# Designing a minibinder against a perlucin-like protein from Veneridae

Target sequence: MNRLACIIFQLIGLTYCTDCPDGWFAFEGSCYLIGSHAMHFTEAESYCRQHGGNLVHVETRTEDLFLKGFIHTHLAGKDYWIGMTDETIEGVWRWYGTGTNVRFTDWAPTEPQDNGHGEDCAVFHHPNYQWADVPCASNRIPFCEKKVGGGELVSVIG

Starting binder sequence: QKKKSKYSAKERRQLERQEQQQKEEDLKILLEIYMKLMKQANAKGASAKQKAQIAEAFLKFYKALQ

Every structure and effect described here comes from computer prediction, and none is measured.

## Round 1: A41P, A57M, F61M, A64G

Is this variant predicted to bind more weakly or more strongly than its parent, the best design so far?

Result: More weakly, most likely, so the starting design remains the parent. The binder's second helix originally rests Phe61 on target Gly69 and Phe70, and Ala64 on target His72. Ala41 and Ala57 have no stable contacts. The variant cannot be placed reliably on the target. Proline and glycine both tend to disrupt helices, and methionine lacks a flat ring, so several causes are plausible.

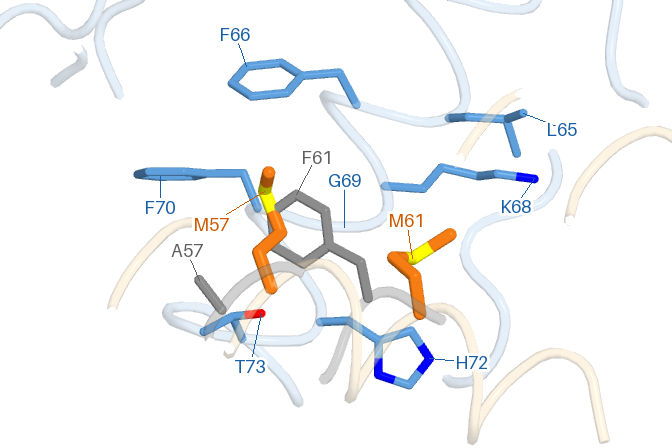
F61M and A57M near target Gly69 and Phe70, with old side chains gray, new ones orange and target residues blue. The close-ups each come from a single predicted structure, whose polar contacts are dashed; the text goes by what most predictions agree on, which may be fewer bonds.

## Round 2: I29W, F61H

How do these substitutions affect the modelled bound state?

Result: It is greatly destabilised, and the parent stays. Binder Ile29, in the first helix, lies against target Arg61, Thr62 and Leu65. Tryptophan may be too bulky there, while histidine makes binder position 61 more polar. With no dependable binding geometry for the variant, both explanations remain guesses.

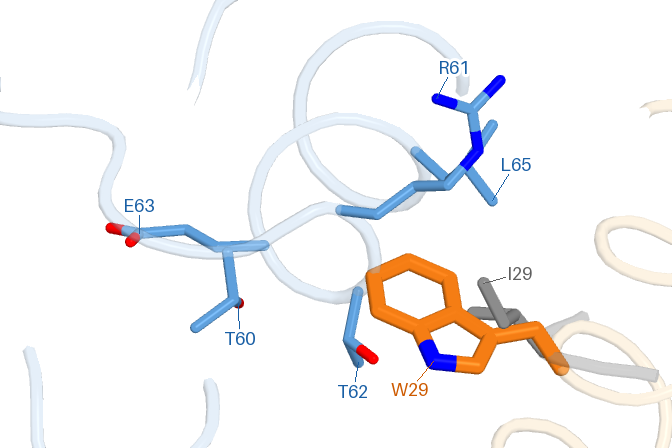
I29W overlaid on the parent's pose, near target Arg61, Thr62 and Leu65.

## Round 3: D26L, L37Q

Is this pair an upgrade for predicted binding?

Result: No, it is a large downgrade and is discarded. In the first helix, binder Asp26 forms a salt bridge with target Arg61 and leans on target Leu65, while binder Leu37 grazes target Phe66. Leucine cannot supply the negative charge, and glutamine brings a polar group toward an aromatic surface. Either could explain why no convincing complex emerges.

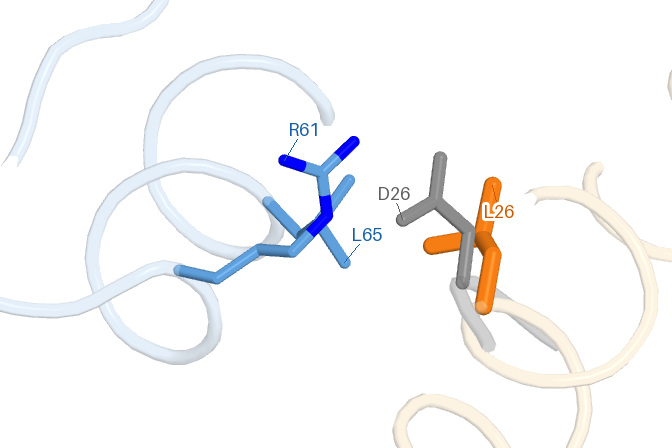
D26L overlaid on the parent's pose, beside target Arg61 and Leu65.

## Round 4: A41D, L65W

Do these substitutions improve predicted binding?

Result: No, it gets worse, and the parent is kept. Binder Ala41 has no lasting contact, and the binder's Leu65, near the end of its second helix, only brushes the target's Leu65. The variant's placement is uncertain. Added charge or bulk may be awkward here, but such light contacts explain little.

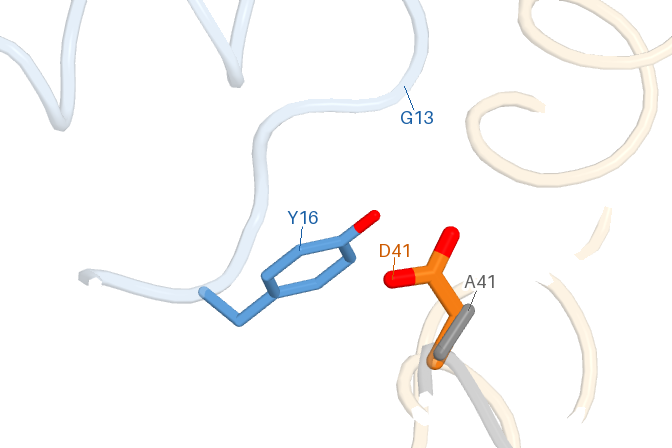
A41D overlaid on the parent's pose, near target Gly13 and Tyr16.

## Round 5: K44R, Q50A, A57F, A64V

Does this variant gain or lose predicted affinity?

Result: It gains and becomes the parent, with all four substitutions carried forward. The binder shifts on the target. Where Ala57 of the second helix made no steady contact, Phe57 now lies against target Phe66, Gly69 and Phe70. Glycine leaves a helix surface open, which suits a flat ring flanked by other aromatics.

Binder Val64 keeps the contact with target His72, and position 50 stays unengaged. Arg44 trades lysine's packing on target Tyr16 for glancing contacts with target Ile12, Leu14, Thr18 and Asp19. Phe57 is a plausible source of the gain, although it is not tested alone.

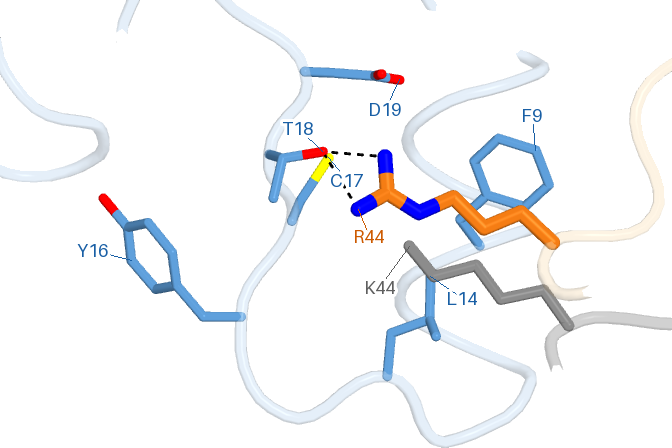
K44R near target Leu14, Tyr16, Thr18 and Asp19.

## Round 6: Q14R, R44K

True or false: this variant is expected to outperform the parent in binding.

Result: False, the two roughly tie, and the parent stays. Binder position 14 is out of contact before and after. Lys44, at the end of the first helix, settles on target Cys17 in place of arginine's light contacts. Binder Ala50 also meets target Thr15, and binder Gln53 hydrogen-bonds to the backbone of target Gly13. The tie suggests that either long, positive side chain serves at position 44.

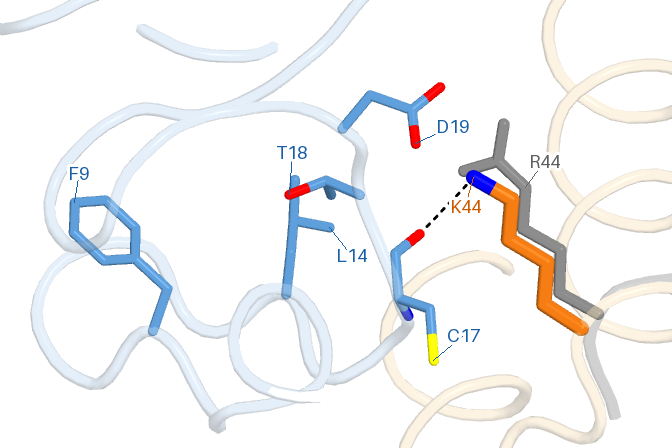
R44K near target Cys17, Thr18 and Asp19.

## Round 7: D26E, I29M, L37Q, A46I

Would this variant bind more weakly or more strongly in the prediction?

Result: Much more weakly, so it is dropped. In the parent, binder Asp26 and Ile29 both engage target Arg61 and Leu65, Leu37 skims target Phe27 and Phe66, and Ala46 sits free in the loop between the helices. The variant has no trustworthy pose. Glutamate preserves charge and methionine preserves hydrophobicity, so shape may matter too, though Gln37 or Ile46 could also be responsible.

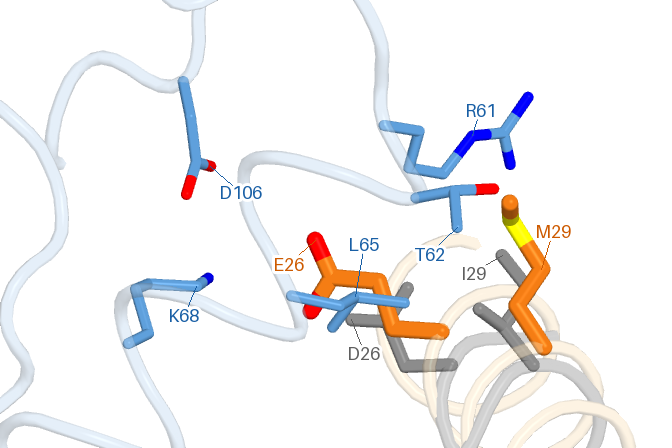
D26E and I29M near target Arg61, Thr62 and Leu65.

## Round 8: K36Q, R44D, F61A, V64S

What happens to the modelled bound state with these substitutions?

Result: It is destabilised, and the parent stands. Binder Phe61 covers target Leu65, Lys68, Gly69 and His72, whereas Ala61 only just reaches Gly69. Binder Gln36 reduces the salt bridge with target Glu28 to a faint contact, and Asp44 loses hold of the target. In the shifted pose, binder Ser64 still meets target His72 and binder Lys60 joins it, apparently too little to make up for the losses.

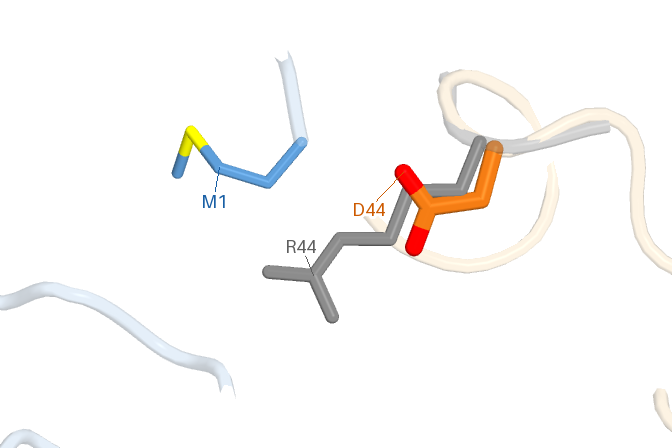
R44D near target Met1, with the parent overlaid on the variant's pose.

## Round 9: L37I, K60L

Does this pair count as an upgrade in predicted binding?

Result: No, it is a downgrade and is not kept. Binder Ile37 loses leucine's light contact with target Phe27 and Phe66, while Leu60 grazes target Thr73 just as lysine did. The pose moves, bringing binder Ile54 onto target Ile8. Isoleucine branches closer to the backbone than leucine and may fit less well, but these small contact changes do not settle the cause.

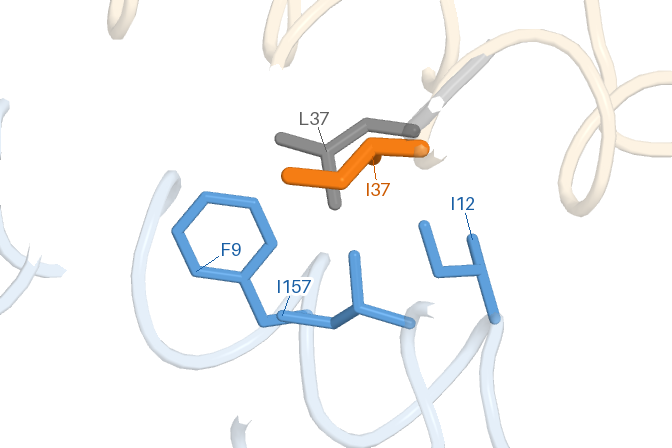
L37I near target Phe9 and Ile12, with the parent overlaid on the variant's pose.

## Round 10: D26Y, R44T, A46E, F57M

Does this set make the binder grip better in the prediction?

Result: No, it binds far worse, and the parent is unchanged. The binder gives up Asp26's charge pairing with target Arg61 and Phe57's ring against target Phe66, Gly69 and Phe70. It also shortens the lightly engaged position 44 and adds a charge at the free loop position 46. No reliable pose results, plausibly because both helices lose an anchor.

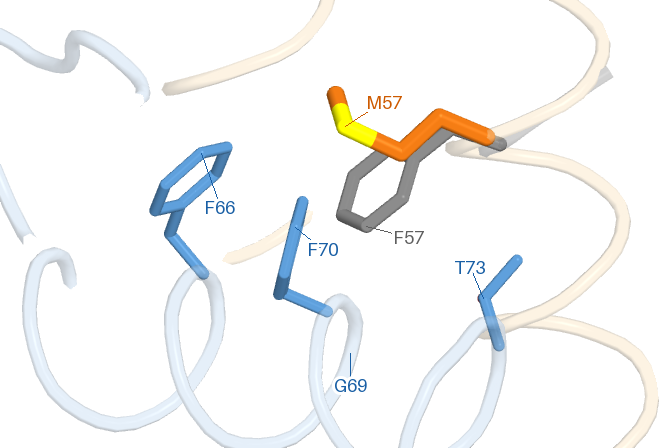
F57M overlaid on the parent's pose, near target Phe66, Gly69 and Phe70.

## Round 11: I33H, G45L, F57Y, V64L

Is affinity predicted to rise or fall with these substitutions?

Result: It falls sharply, and the variant is set aside without a credible pose. Binder Ile33, in the first helix, nestles against target Phe27, Thr62 and Phe66, a largely hydrophobic patch that histidine may suit poorly. Tyr57 adds a hydroxyl to the ring beside target Phe66 and Phe70, and Leu64 enlarges the side chain at target His72. Binder Gly45 has no steady contact, but its flexibility may help the loop turn.

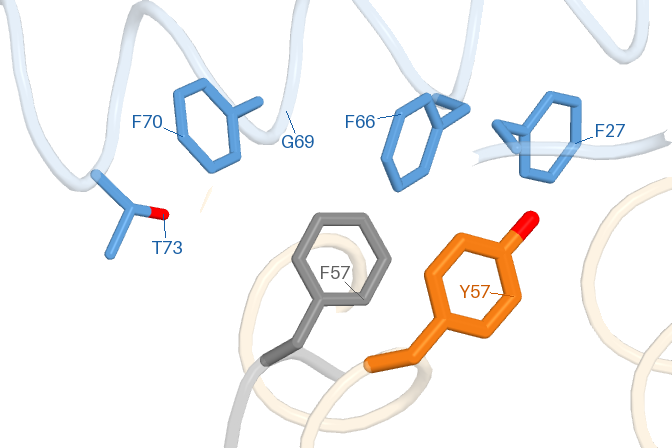
F57Y near target Phe66, Gly69 and Phe70.

## Round 12: K4Y, L31Y

True or false: this variant should beat the parent in predicted binding.

Result: True, and it becomes the parent with both tyrosines. Neither binder position 4, in the opening loop, nor 31, in the first helix, holds a steady contact before or after. Elsewhere, binder Ala50 now packs against target Thr15, and binder Leu65 against target Leu65. The benefit may be indirect, through how the helices sit.

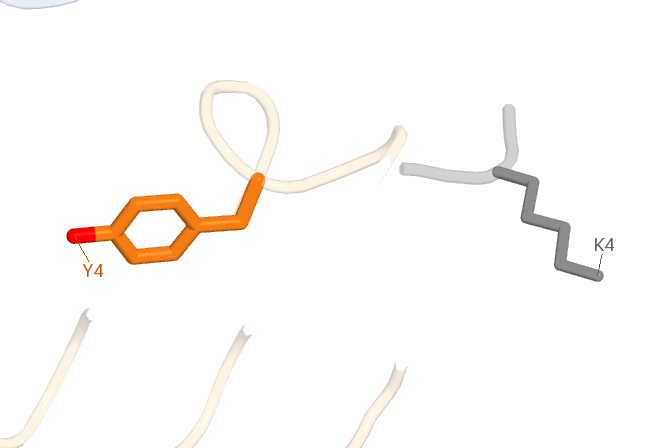
K4Y, with the parent overlaid on the variant's pose and no target residue close enough to draw.

## Round 13: I33K, K49L

Is weaker or stronger binding expected from this pair?

Result: Far weaker, so the parent stays. Binder Lys49, in the second helix, has no steady contact to lose, whereas Ile33 sits against target Phe27, Thr62 and Phe66. The variant finds no dependable placement. Burying lysine's charge beside two aromatic rings is the likelier problem, though Leu49 cannot be ruled out.

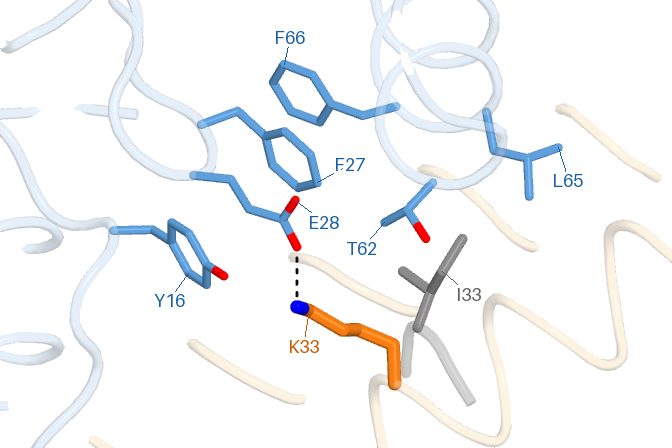
I33K near target Phe27, Thr62 and Phe66.

## Round 14: K49R, F61W

How does the predicted bound state respond to these substitutions?

Result: It is strongly destabilised, and neither is kept. Binder position 49 remains out of contact. Trp61 retains phenylalanine's packing on target Lys68, Gly69 and His72, and swaps packing on target Leu65 for a hydrogen bond to its backbone. However, binder Ala50 and Leu65 lose their contacts with target Thr15 and Leu65. The larger ring may unseat the second helix, costing more than a hydrogen bond repays.

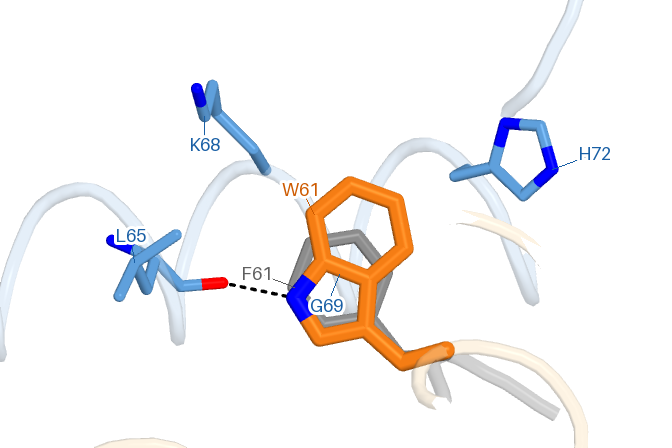
F61W beside target Leu65, Lys68, Gly69 and His72.

## Round 15: A9P, F58Y

Does the prediction make this pair an upgrade for binding?

Result: Yes, it is an upgrade, and both substitutions pass into the new parent. Neither binder position has a steady target contact before or after, so contacts do not explain the gain. Proline is often comfortable at the start of a helix, where Pro9 sits, and Tyr58 makes the second helix a little more polar. Either might help the binder's own fold.

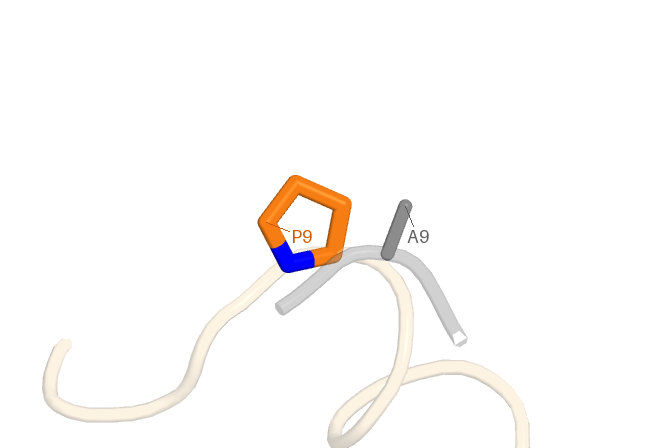
A9P, with no target residue close enough to draw.

## Round 16: I29M, R44P, G45P, I54V

Does modelled binding improve with this set?

Result: No, it worsens, and the parent is retained. Binder Met29 keeps target Arg61 and Leu65 but loses Thr62. In this parent, Arg44 lies on target Tyr16 and forms a salt bridge with target Asp19, and Pro44 does neither. Binder Val54 loses isoleucine's slight contact with Tyr16, and position 45 stays unengaged. Consecutive prolines may also distort the turn between the helices, which would fit the shifted pose.

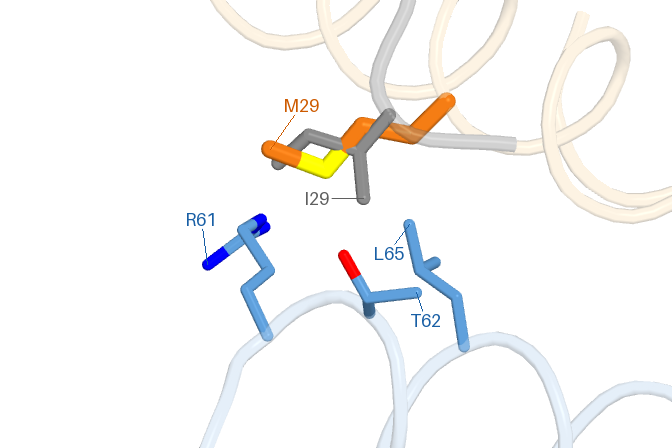
I29M beside target Arg61, Thr62 and Leu65.

## Round 17: K36A, A48D

Does this variant gain or lose affinity in the prediction?

Result: Neither; it is about level, and the parent stays. Ala36 removes the first helix's salt bridge with target Glu28, while binder position 48, in the second helix, remains out of contact. The bridge appears dispensable, perhaps because water competes for these charges, unless Asp48 offsets its loss.

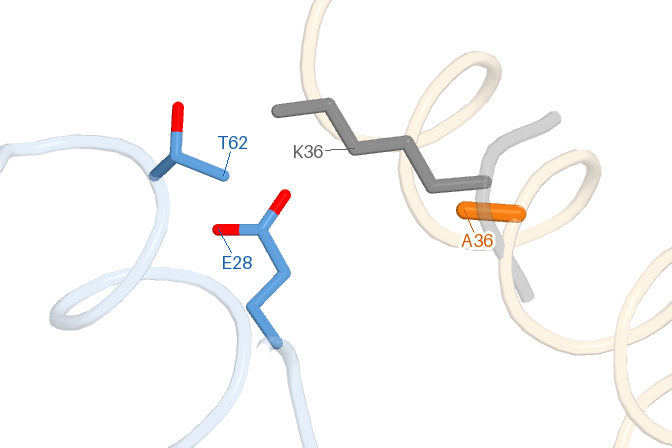
K36A near target Glu28 and Thr62.

## Round 18: I33Y, A46H

True or false: this variant is predicted to bind better than the parent.

Result: False, it does far worse and is discarded. In the parent, binder Ile33 fits among target Phe27, Thr62, Leu65 and Phe66, and the loop's Ala46 rests on target Tyr16. Both replacements are larger and more polar, and the complex can no longer be modelled with confidence. Like histidine and lysine, tyrosine may be a poor match for the snug hydrophobic site around position 33.

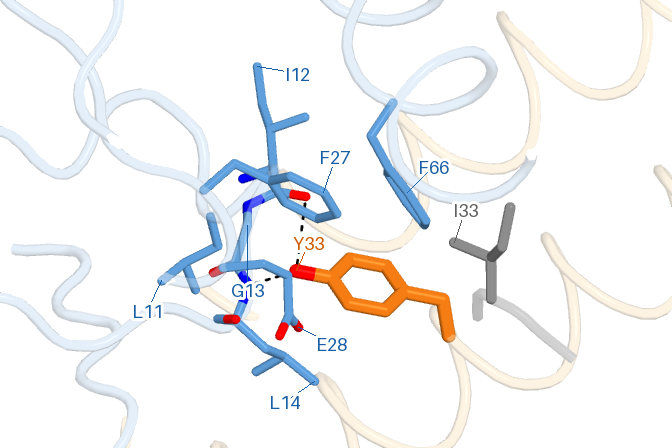
I33Y near target Phe27, Glu28 and Phe66.

## Round 19: K3P, Y31K

Would this variant be expected to bind more weakly or more strongly?

Result: Probably neither; the two are roughly equal, and the parent stays. In the binder's opening loop, Pro3 loses lysine's contact with target Pro109, and the pose shifts. Binder position 31 stays off the target. Neither the Pro109 contact nor Tyr31 seems essential.

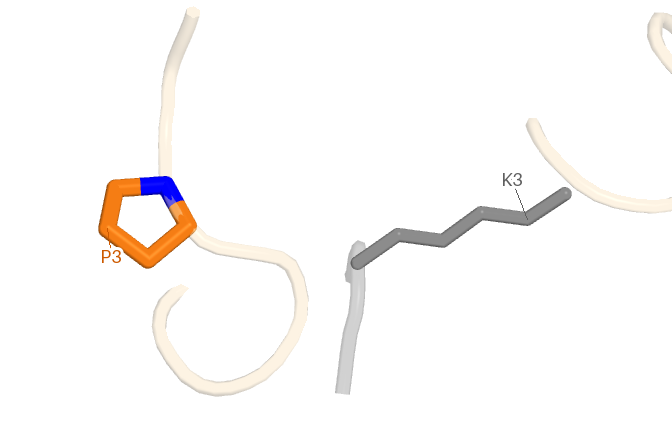
K3P, with the parent overlaid on the variant's pose and no target residue close enough to draw.

## The final design

The best design is the round 15 variant, carrying K4Y, A9P, L31Y, K44R, Q50A, A57F, F58Y and A64V. It is predicted to bind far better than the start, and its interface is modelled with confidence.

Final sequence: QKKYSKYSPKERRQLERQEQQQKEEDLKILYEIYMKLMKQANARGASAKAKAQIAEFYLKFYKVLQ

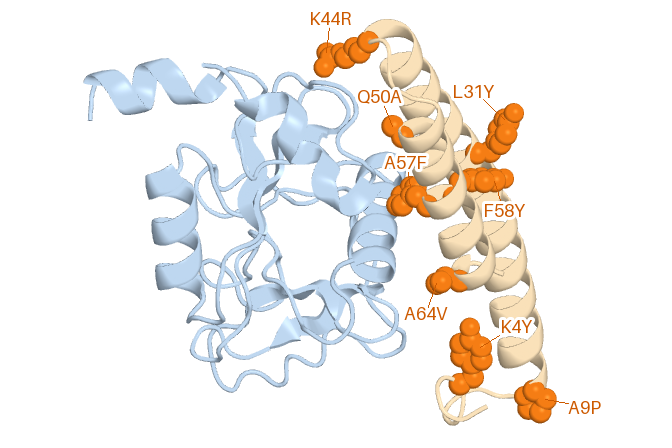
The final complex, with the target pale blue, the binder pale orange and side chains that differ from the start as orange spheres.

## What this target wants from a binder

Every round changes several residues, so these preferences are inferred. On the binder's first helix, the predictions favor Asp26 against target Arg61, Ile29 across target Arg61, Thr62 and Leu65, and hydrophobic Ile33 and Leu37 at target Phe27 and Phe66. On the second helix, they favor phenylalanines at 57 and 61, covering the target helix around Gly69, with Val64 against target His72.

Near the binder's turn, the favored arrangement has arginine or lysine at 44, a flexible Gly45, and small Ala41, Ala46 and Ala50 beside target Tyr16. Binder Gln53 adds a hydrogen bond to the backbone of target Gly13. Binder Lys3 and Lys36 appear optional, while changes away from the interface can still help.

The predictions argue against removing or lengthening the acid at binder position 26, putting polar or bulky groups at 33, replacing either phenylalanine even with another aromatic, and placing prolines in the turn.